# Designing a nanobody against the chi subunit of DNA polymerase III

The target was the chi subunit of DNA polymerase III from Pseudomonadota, part of the machinery that copies bacterial DNA.

Target sequence: MGVPQVDFYILAGSVDAVRLKFACGIIEQAFLDGRRVLAWTDDAPQLDALDDLLWTFADRSFVPHEKLATDATSEAPVALVAGASPLPAGYDVLVNLGSRSAPADVAIERIVEIVDADDTRRRQGRERFREYRERGWTQQHHNIASET

The site posed a mixed chemical problem. Its greasy part included F31, L32, W55, F62 and P64, which favor apolar or aromatic partners. Around these sat acidic residues (D33, D59, E66, E75) and two basic ones (R35, R60), so a binder had to bury oily surface without leaving charges badly matched. Much of the site was loop.

The starting binder was a nanobody, numbered sequentially along its chain.

Starting sequence: QVQLQESGGGTVQPGGSLKLSCSAAPEIAGSIYYMGWFRQAPGQEREFVAGILWSRGSTYYADSVKGRFTISRDNAMNAVYLQMNSVKAEDTAVYYCAAVVRLLGGISPEYAYYWGQGTQVTVSS

The predicted pose of the binder on its target:
């Protein structure tokens, strides 16, 4: 397994709900491309918000997903996890919505980092970018204008 | 070509019960991953109601219907049901069945969404 590709998406606003809705679009596209997706948040309230949004964020979208609690396996192509515990294995794409860096030994081909103009999330995102660079990981950034 | 067909809609009094059914066409029946229900009232955005993971039977509900609605499935009939109890005026809507189907390709799995045409539920005193 080579090093992961990290894609930073930098949103113009600072509203977390907008950032989570953008994440739903990324998750949906990866699912439609046949990928297994792990979405990672810091805490349960944010995880619950993402869970609800994935059911409703776009007309005609129905992304199959499951919150992973104590169960180490899931048949759903999208899994949602919160907290600092070891990340479950077997996923192709990590969508990082939390503050923590992906583990250095992660076995994932693509990491999606979604940051916005919020001062704290922006600062933490710069720290993660620097950390991934020191690991020798390939990184790109994508500036996202206002949503249309 | 209709891939999902809803039935069971109609008029029901507040506090009453109604059961919706949705059956999947044979072309997609063997590959169902998830099925569920959405609804749309006049002038409102479509909203998620309930869903069920086909393999494990795990169920998901919108907060607005928790405790009142129950989703269930029949794997042999490739059908999903929505039991609506203690209905309220705000449950009035067109109810749409939806399914996520795994397309069995050569190299990697792909998924497709299917939607039914909708069935009207009207809660009226």
């Amino acid at each position: 397994m080579g090093v992961p590709q990290v894609d930073f998406y930098i949103l113009a606003g600072s509203v977390d709900a907008v950032r989570l809705k953008f994440a739903c679009g990324i998750i949906e596209q990866a699912f439609l491309d046949g990928r297994r997706v792990l979405a990672w948040t810091d805490d349960a309230p944010q995880l619950d918000a993402l869970d609800d949004l994935l059911w409703t964020f776009a007309d005609r979208s129905f992304v199959p997903h499951e919150k992973l609690a104590t169960d180490a396996t899931s048949e759903a192509p999208v899994a949602l996890v919160a907290g600092a515990s070891p990340l479950p294995a077997g996923y192709d794409v990590l969508v990082n919505l939390g503050s923590r860096s992906a583990p250095a030994d992660v076995a994932i081909e693509r990491i999606v980092e979604i940051v916005d103009a919020d001062d704290t999330r922006r600062r933490q995102g710069r720290e993660r970018f620097r950390e991934y660079r020191e690991r020798g990981w390939t990184q790109q950034h994508h500036n996202i204008a206002s949503e249309t | 070509q209709v891939q999902l067909q809803e039935s069971g809609g109609g008029t029901v009094q507040p506090g009453g019960s109604l059961k919706l059914s949705c059956s999947a066409a044979p072309e997609i029946a063997g590959s169902i991953y998830y099925m569920g229900w959405f609804r749309q009232a006049p002038g409102q955005e479509r909203e998620f109601v309930a869903g069920i993971l086909w393999s494990r039977g795990s169920t998901y509900y919108a907060d607005s219907v928790k405790g009142r609605f129950t989703i269930s499935r029949d794997n042999a009939m490739n059908a999903v049901y929505l039991q609506m109890n203690s209905v309220k005026a705000e449950d009035t809507a067109v109810y749409y069945c939806a399914a996520v189907v795994r397309l069995l390709g050569g190299i990697s799995p792909e998924y497709a969404y299917y939607w039914g045409q909708g069935t009207q539920v009207t809660v009226s005193s």

Every structure and every outcome below was computed, not measured. The starting design had no placement on the target that could be trusted, so its contacts are left unstated. It was the first working design.

## 1. Y34->K and S58->H

Once Y34->K (CDR1) and S58->H (CDR2) were made, the binder was predicted to grip the target more loosely than the working design did. The pair was dropped. Lysine replaced an aromatic ring with a flexible positive charge, while histidine added a ring where serine had been small. Neither binder had a dependable placement, so the contacts could not explain the loss or divide it between the edits.

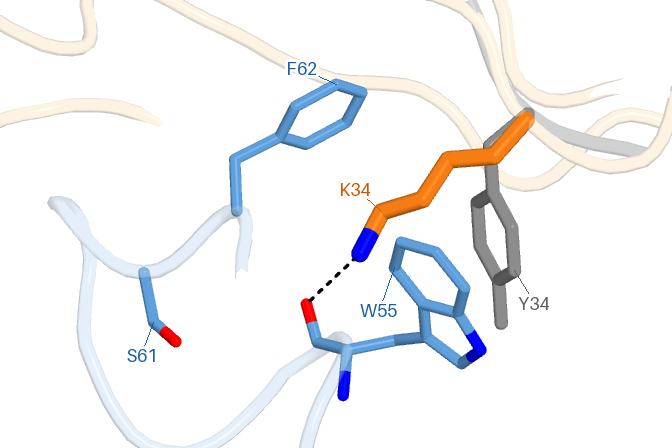
Close-up of Y34->K, with the old side chain gray, the new one orange, and target residues W55, S61 and F62 blue. The close-ups each come from a single predicted structure, whose polar contacts are dashed; some don't hold up in repeat predictions, and the text doesn't count them.

## 2. Y113->W

Y113->W, in CDR3, was evaluated alone, and this mutant was predicted to bind more weakly than the working design, which stayed as it was. The edit kept an aromatic side chain but made it bulkier and removed the tyrosine hydroxyl. Again no trustworthy placement was available, so whether size or the lost hydroxyl mattered remained open.

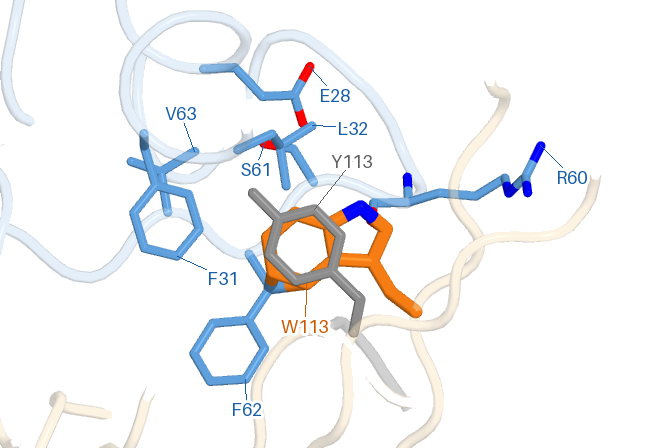
Close-up of Y113->W beside target residues E28, F31, L32, R60, S61, F62 and V63.

## 3. M35->R

Predicted affinity after M35->R, in CDR1, stood level with that of the working design. The edit was not carried forward. It exchanged a flexible apolar side chain for a long, positively charged one, a drastic change in character that brought no predicted gain or loss. With no reliable contacts on either side, the reason was unclear.

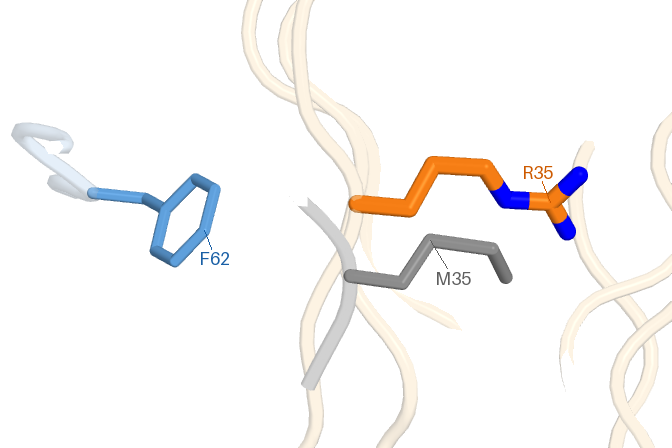
Close-up of M35->R, with target residue F62.

## 4. S55->F

The binder bearing S55->F, in CDR2, was predicted to engage the target as tightly as the working design did, and the edit was set aside. Phenylalanine offered a large apolar ring in place of a small polar side chain. Extra greasy surface helps only if it finds a partner, and no dependable placement showed whether this ring had one.

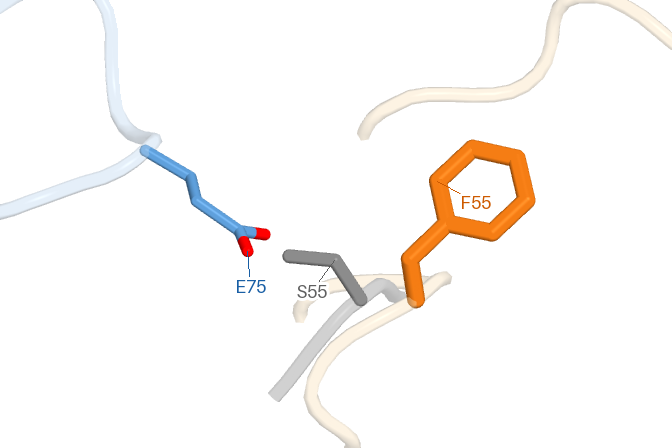
Close-up of S55->F, with target residue E75.

## 5. G36->R

The predicted grip of the G36->R mutant on the target loosened, so the working design kept its glycine. This CDR1 position had carried no side chain at all, and the edit gave it a long, charged one. Crowding was a possible cause, but the contacts were too uncertain to confirm it.

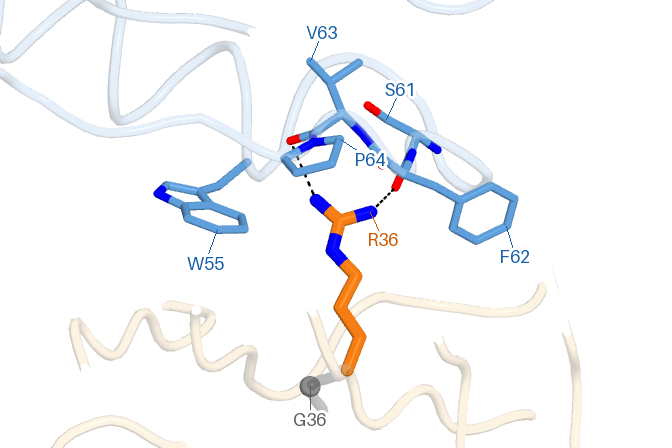
Close-up of G36->R, with target residues W55, S61, F62, V63 and P64.

## 6. Y33->E and S58->R

Once Y33->E (CDR1) and S58->R (CDR2) were made, the binder was predicted to grip the target more tightly than the working design did. Both edits were carried forward. The new model gave a usable placement, in which R58 formed a salt bridge with the target's E66, while E33 held no lasting contact. The opposite charges of R58 and E66 probably helped, though the paired test could not separate the two edits.

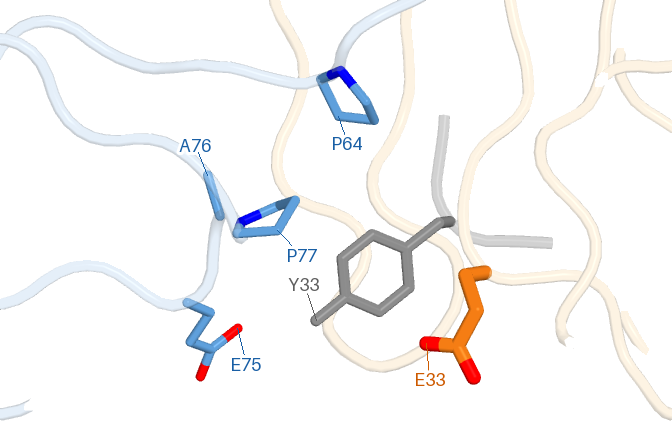
Close-up of Y33->E, with target residues P64, E75, A76 and P77.

## 7. P109->D and Y113->N

P109->D and Y113->N, both in CDR3, were evaluated together, and this mutant was predicted to bind far more weakly than the working design. Both were rejected. In the working design, P109 made a backbone-to-backbone hydrogen bond with G34, and Y113 packed against E28, F31, L32, S61 and F62 while hydrogen bonding to E28 and S61. The mutant had no reliable placement. Trading two largely apolar side chains for polar ones probably suited this greasy area poorly, but the share owed to each was unknown.

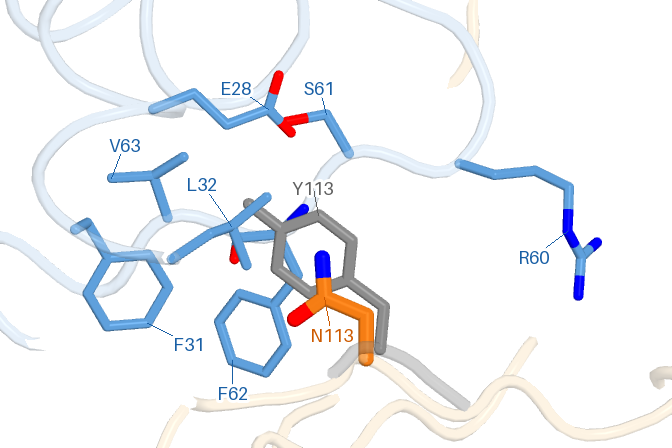
Close-up of Y113->N, with target residues E28, F31, L32, R60, S61, F62 and V63.

## 8. V100->K

Predicted affinity after V100->K, in CDR3, stood far below that of the working design, and valine was kept. V100 had packed against F31, F62 and P64, an entirely apolar set of neighbors. Lysine would have put a positive charge among them, which likely explains the large predicted loss. The mutant's own placement was too uncertain to show where the lysine went.

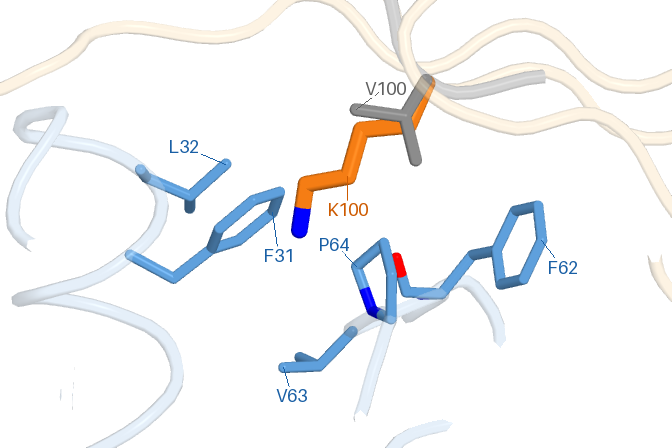
Close-up of V100->K laid onto the earlier design's placement, with target residues F31, L32, F62, V63 and P64.

## 9. E110->P

The binder bearing E110->P, in CDR3, was predicted to engage the target more tightly than the working design did, and proline was carried forward. E110 had made only slight contact with L32 and G34, whereas P110 packed against L32 and D33. Nearby, P109 and Y111 also gained packing on L32, and R46 exchanged a hydrogen bond to the backbone of D59 for a salt bridge with that residue. Removing a negative charge beside apolar L32 and acidic D33 plausibly helped.

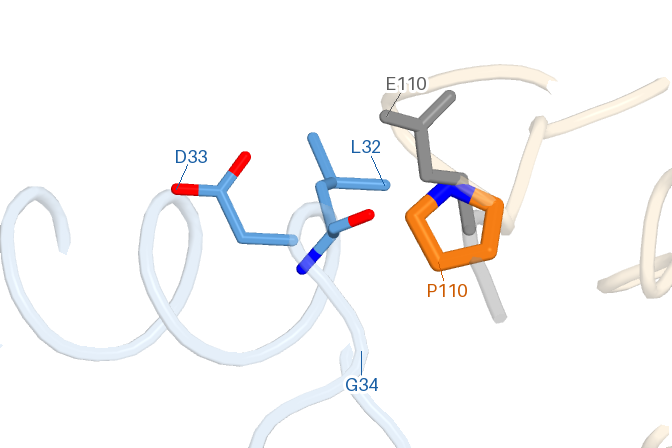
Close-up of E110->P, with target residues L32, D33 and G34.

## 10. L53->I and S108->P

The predicted grip of the mutant with L53->I (CDR2) and S108->P (CDR3) tightened, and both edits joined the working design. I53 packed against E75 just as L53 had. P108 packed against G34 and R35, where S108 had made no lasting contact. Y113 gained packing on R60 and a hydrogen bond to the backbone of F62, while P109 lost its packing on L32. The added surface at P108 may have contributed, but neither edit was tested alone.

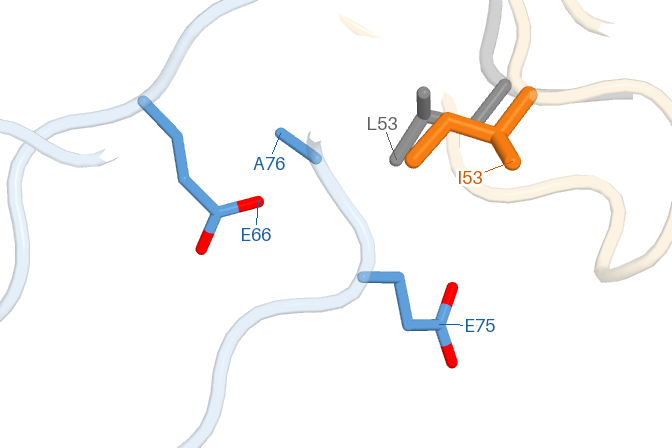
Close-up of L53->I, with target residues E66, E75 and A76.

## 11. I53->Y and Y113->G

Once I53->Y (CDR2) and Y113->G (CDR3) were made, the binder was predicted to grip the target about as tightly as the working design did. Neither edit was kept. Y53 packed against A76 instead of E75. G113 gave up all the contacts of Y113, including packing on F31, L32 and F62 and hydrogen bonds to E28 and the backbone of F62. W115 newly packed against F62. This may have offset part of the loss, but the pairing hid what each edit did.

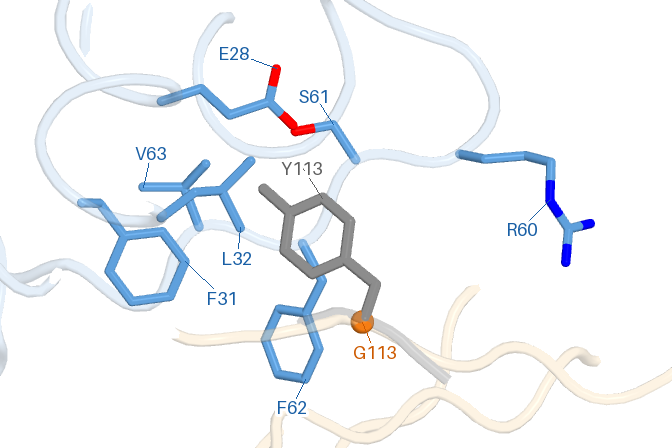
Close-up of Y113->G, with target residues E28, F31, L32, R60, S61, F62 and V63.

## 12. R56->I and P108->V

R56->I (CDR2) and P108->V (CDR3) were evaluated together, and this mutant was predicted to bind more weakly than the working design, which was left unchanged. I56 still packed against E75, but without arginine's positive charge beside that acidic residue, a plausible cost. V108 kept its packing on G34 and lost R35, and P110 no longer packed against D33. Either edit could have been responsible.

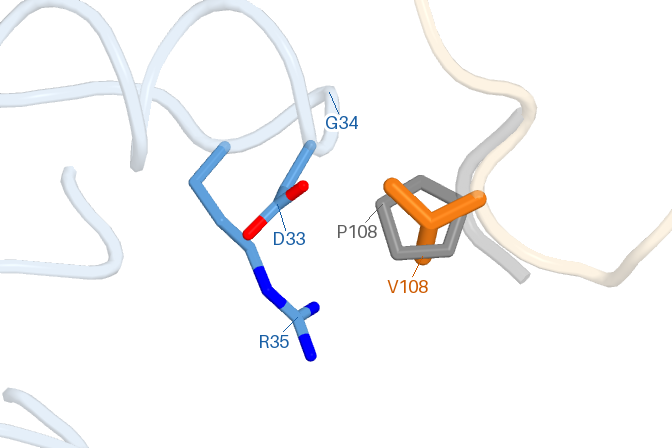
Close-up of P108->V, with target residues D33, G34 and R35.

## 13. R56->K and A99->P

Predicted affinity after R56->K (CDR2) and A99->P (CDR3) stood below that of the working design, and both were discarded. K56 kept the positive charge but packed against G34 instead of E75. A99 had only grazed F62, and P99 held no steady contact. Y34 and A98 also lost their packing on F62, and P110 lost D33. The weaker hold on F62 probably mattered, though its cause could not be assigned to one edit.

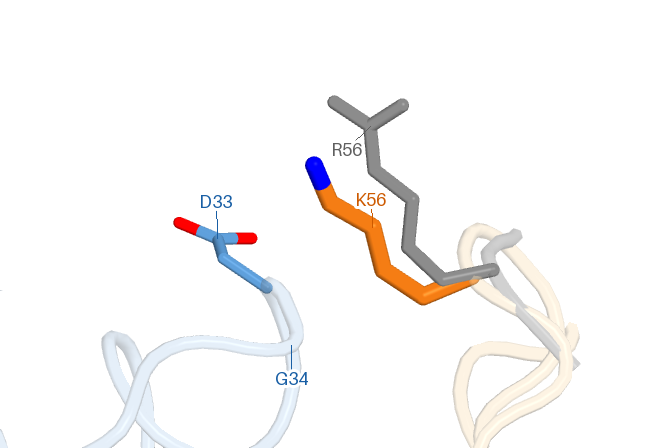
Close-up of R56->K, with the old binder laid onto the new placement and target residues D33 and G34 shown.

## 14. Y34->N and P108->G

The binder bearing Y34->N (CDR1) and P108->G (CDR3) was predicted to engage the target less tightly than the working design did, so neither was adopted. Y34 had packed against F62, P64 and P77; N34, smaller and more polar, kept only P64. G108 lost the contacts with G34 and R35. Y111 lost its backbone-to-backbone hydrogen bond with L32, and Y113 lost both R60 and its hydrogen bond to the backbone of F62. F38 gained packing on T56. Lost apolar contact is a likely reason, shared between the edits in unknown proportion.

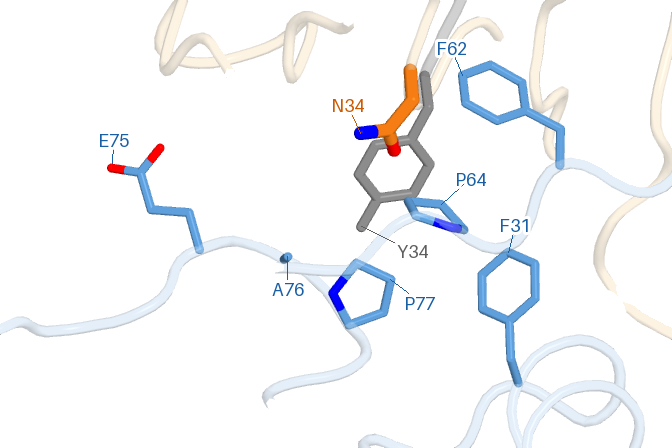
Close-up of Y34->N, with target residues F31, F62, P64, E75, A76 and P77.

## 15. Y34->L

The predicted grip of the Y34->L mutant on the target loosened greatly, and tyrosine was kept. L34 still packed against F62 and P64 but lost P77. Elsewhere, P110 lost D33, Y111 lost its packing on L32, and Y113 lost R60. Because this edit stood alone, it suggested that an apolar side chain was not enough here and that the aromatic ring mattered.

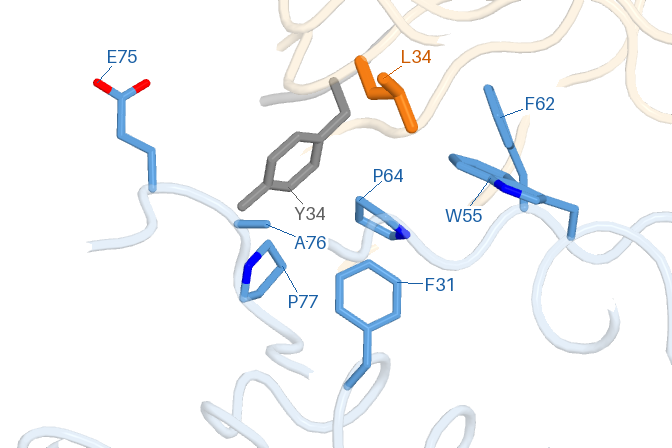
Close-up of Y34->L, with target residues F31, W55, F62, P64, E75, A76 and P77.

## 16. G36->I and P110->N

Once G36->I (CDR1) and P110->N (CDR3) were made, the binder was predicted to grip the target more loosely than the working design did. Both were dropped. I36 made no more than the glancing contact with F62 that G36 had made. N110 lost the packing of P110 on D33, and the whole binder settled in a different placement. A polar side chain may have suited position 110 less well, but the shift blurred any comparison.

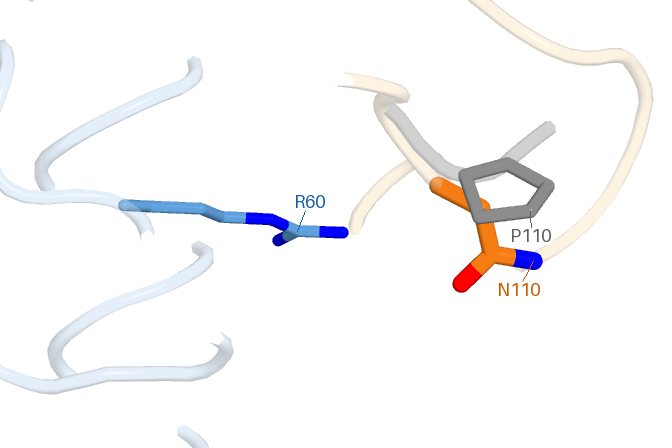
Close-up of P110->N, with the old binder laid onto the new placement and target residue R60 shown.

## 17. Y113->V

Y113->V, in CDR3, was evaluated alone, and this mutant was predicted to bind more strongly than the working design. Valine was carried forward. Y113 had touched six target residues and hydrogen bonded to E28 and the backbone of F62; V113 packed against F62 alone. F38 gained packing on T56 and R46 a hydrogen bond to S61, while Y34 lost F62. A small apolar side chain apparently suited F62 well enough to outweigh the lost contacts.

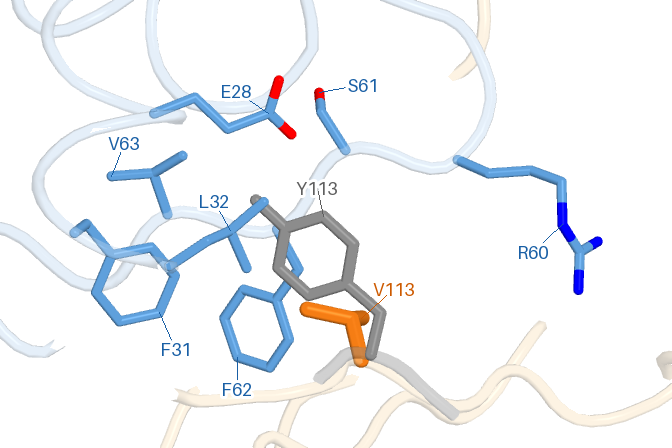
Close-up of Y113->V, with target residues E28, F31, L32, R60, S61, F62 and V63.

## 18. R58->Y

Predicted affinity after R58->Y, in CDR2, stood level with that of the working design, which kept arginine. Y58 replaced the salt bridge to E66 with a hydrogen bond to the same residue and packed against E66 and E75. Y34 gained F31, but F38 lost T56, and R46 lost R60 and its hydrogen bond to S61. Tyrosine's hydrogen bonding and packing seemingly made up for the missing charge.

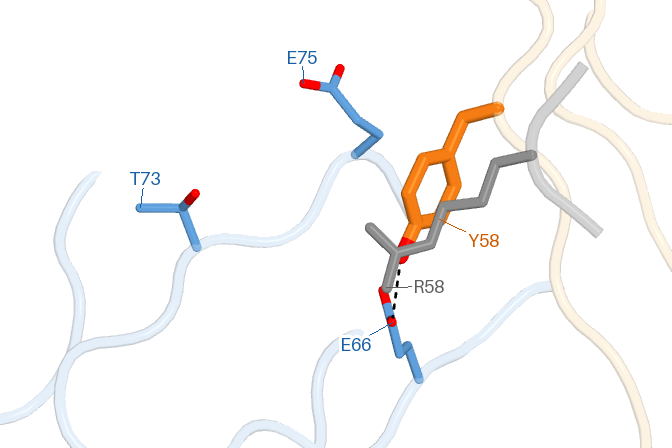
Close-up of R58->Y, with target residues E66, T73 and E75.

## The final design

The best design was the one reached with Y113->V. It carried Y33->E, L53->I, S58->R, S108->P, E110->P and Y113->V, and was predicted to bind far more strongly than the starting design, with a confidently modelled interface.

Final sequence: QVQLQESGGGTVQPGGSLKLSCSAAPEIAGSIEYMGWFRQAPGQEREFVAGIIWSRGRTYYADSVKGRFTISRDNAMNAVYLQMNSVKAEDTAVYYCAAVVRLLGGIPPPYAVYWGQGTQVTVSS

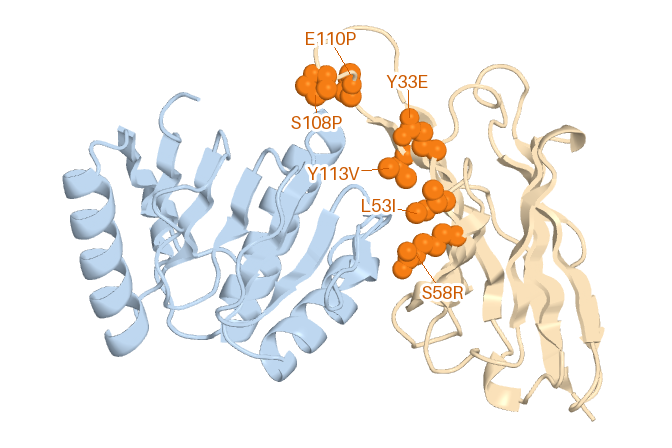
The whole final complex, with the target pale blue, the binder pale orange, and side chains that differ from the start shown as orange spheres.

## What this target wants from a binder

The predictions favored an apolar CDR3 against the greasy surface. V100 sat on F31, F62 and P64 and should stay uncharged: lysine there was predicted to be very costly. Position 113 did best with a small apolar valine on F62; tryptophan fared worse, and asparagine did so in a pair. Proline suited position 110, beside D33, better than glutamate. Proline at 108, against G34 and R35, looked useful, but it was only ever tested alongside other edits.

In CDR1, position 34 called for an aromatic side chain over P64 and P77. Leucine alone was predicted to be much worse, and lysine and asparagine were worse in pairs. G36 was best left alone, since arginine weakened predicted binding.

In CDR2, position 58 needed a partner for E66, and arginine or tyrosine served about equally. R56 formed a salt bridge with E75 in the final model; isoleucine and lysine there both appeared in weaker pairs, so keeping arginine was the safer choice. In the framework, R46 held A58, R60 and S61, and was never varied.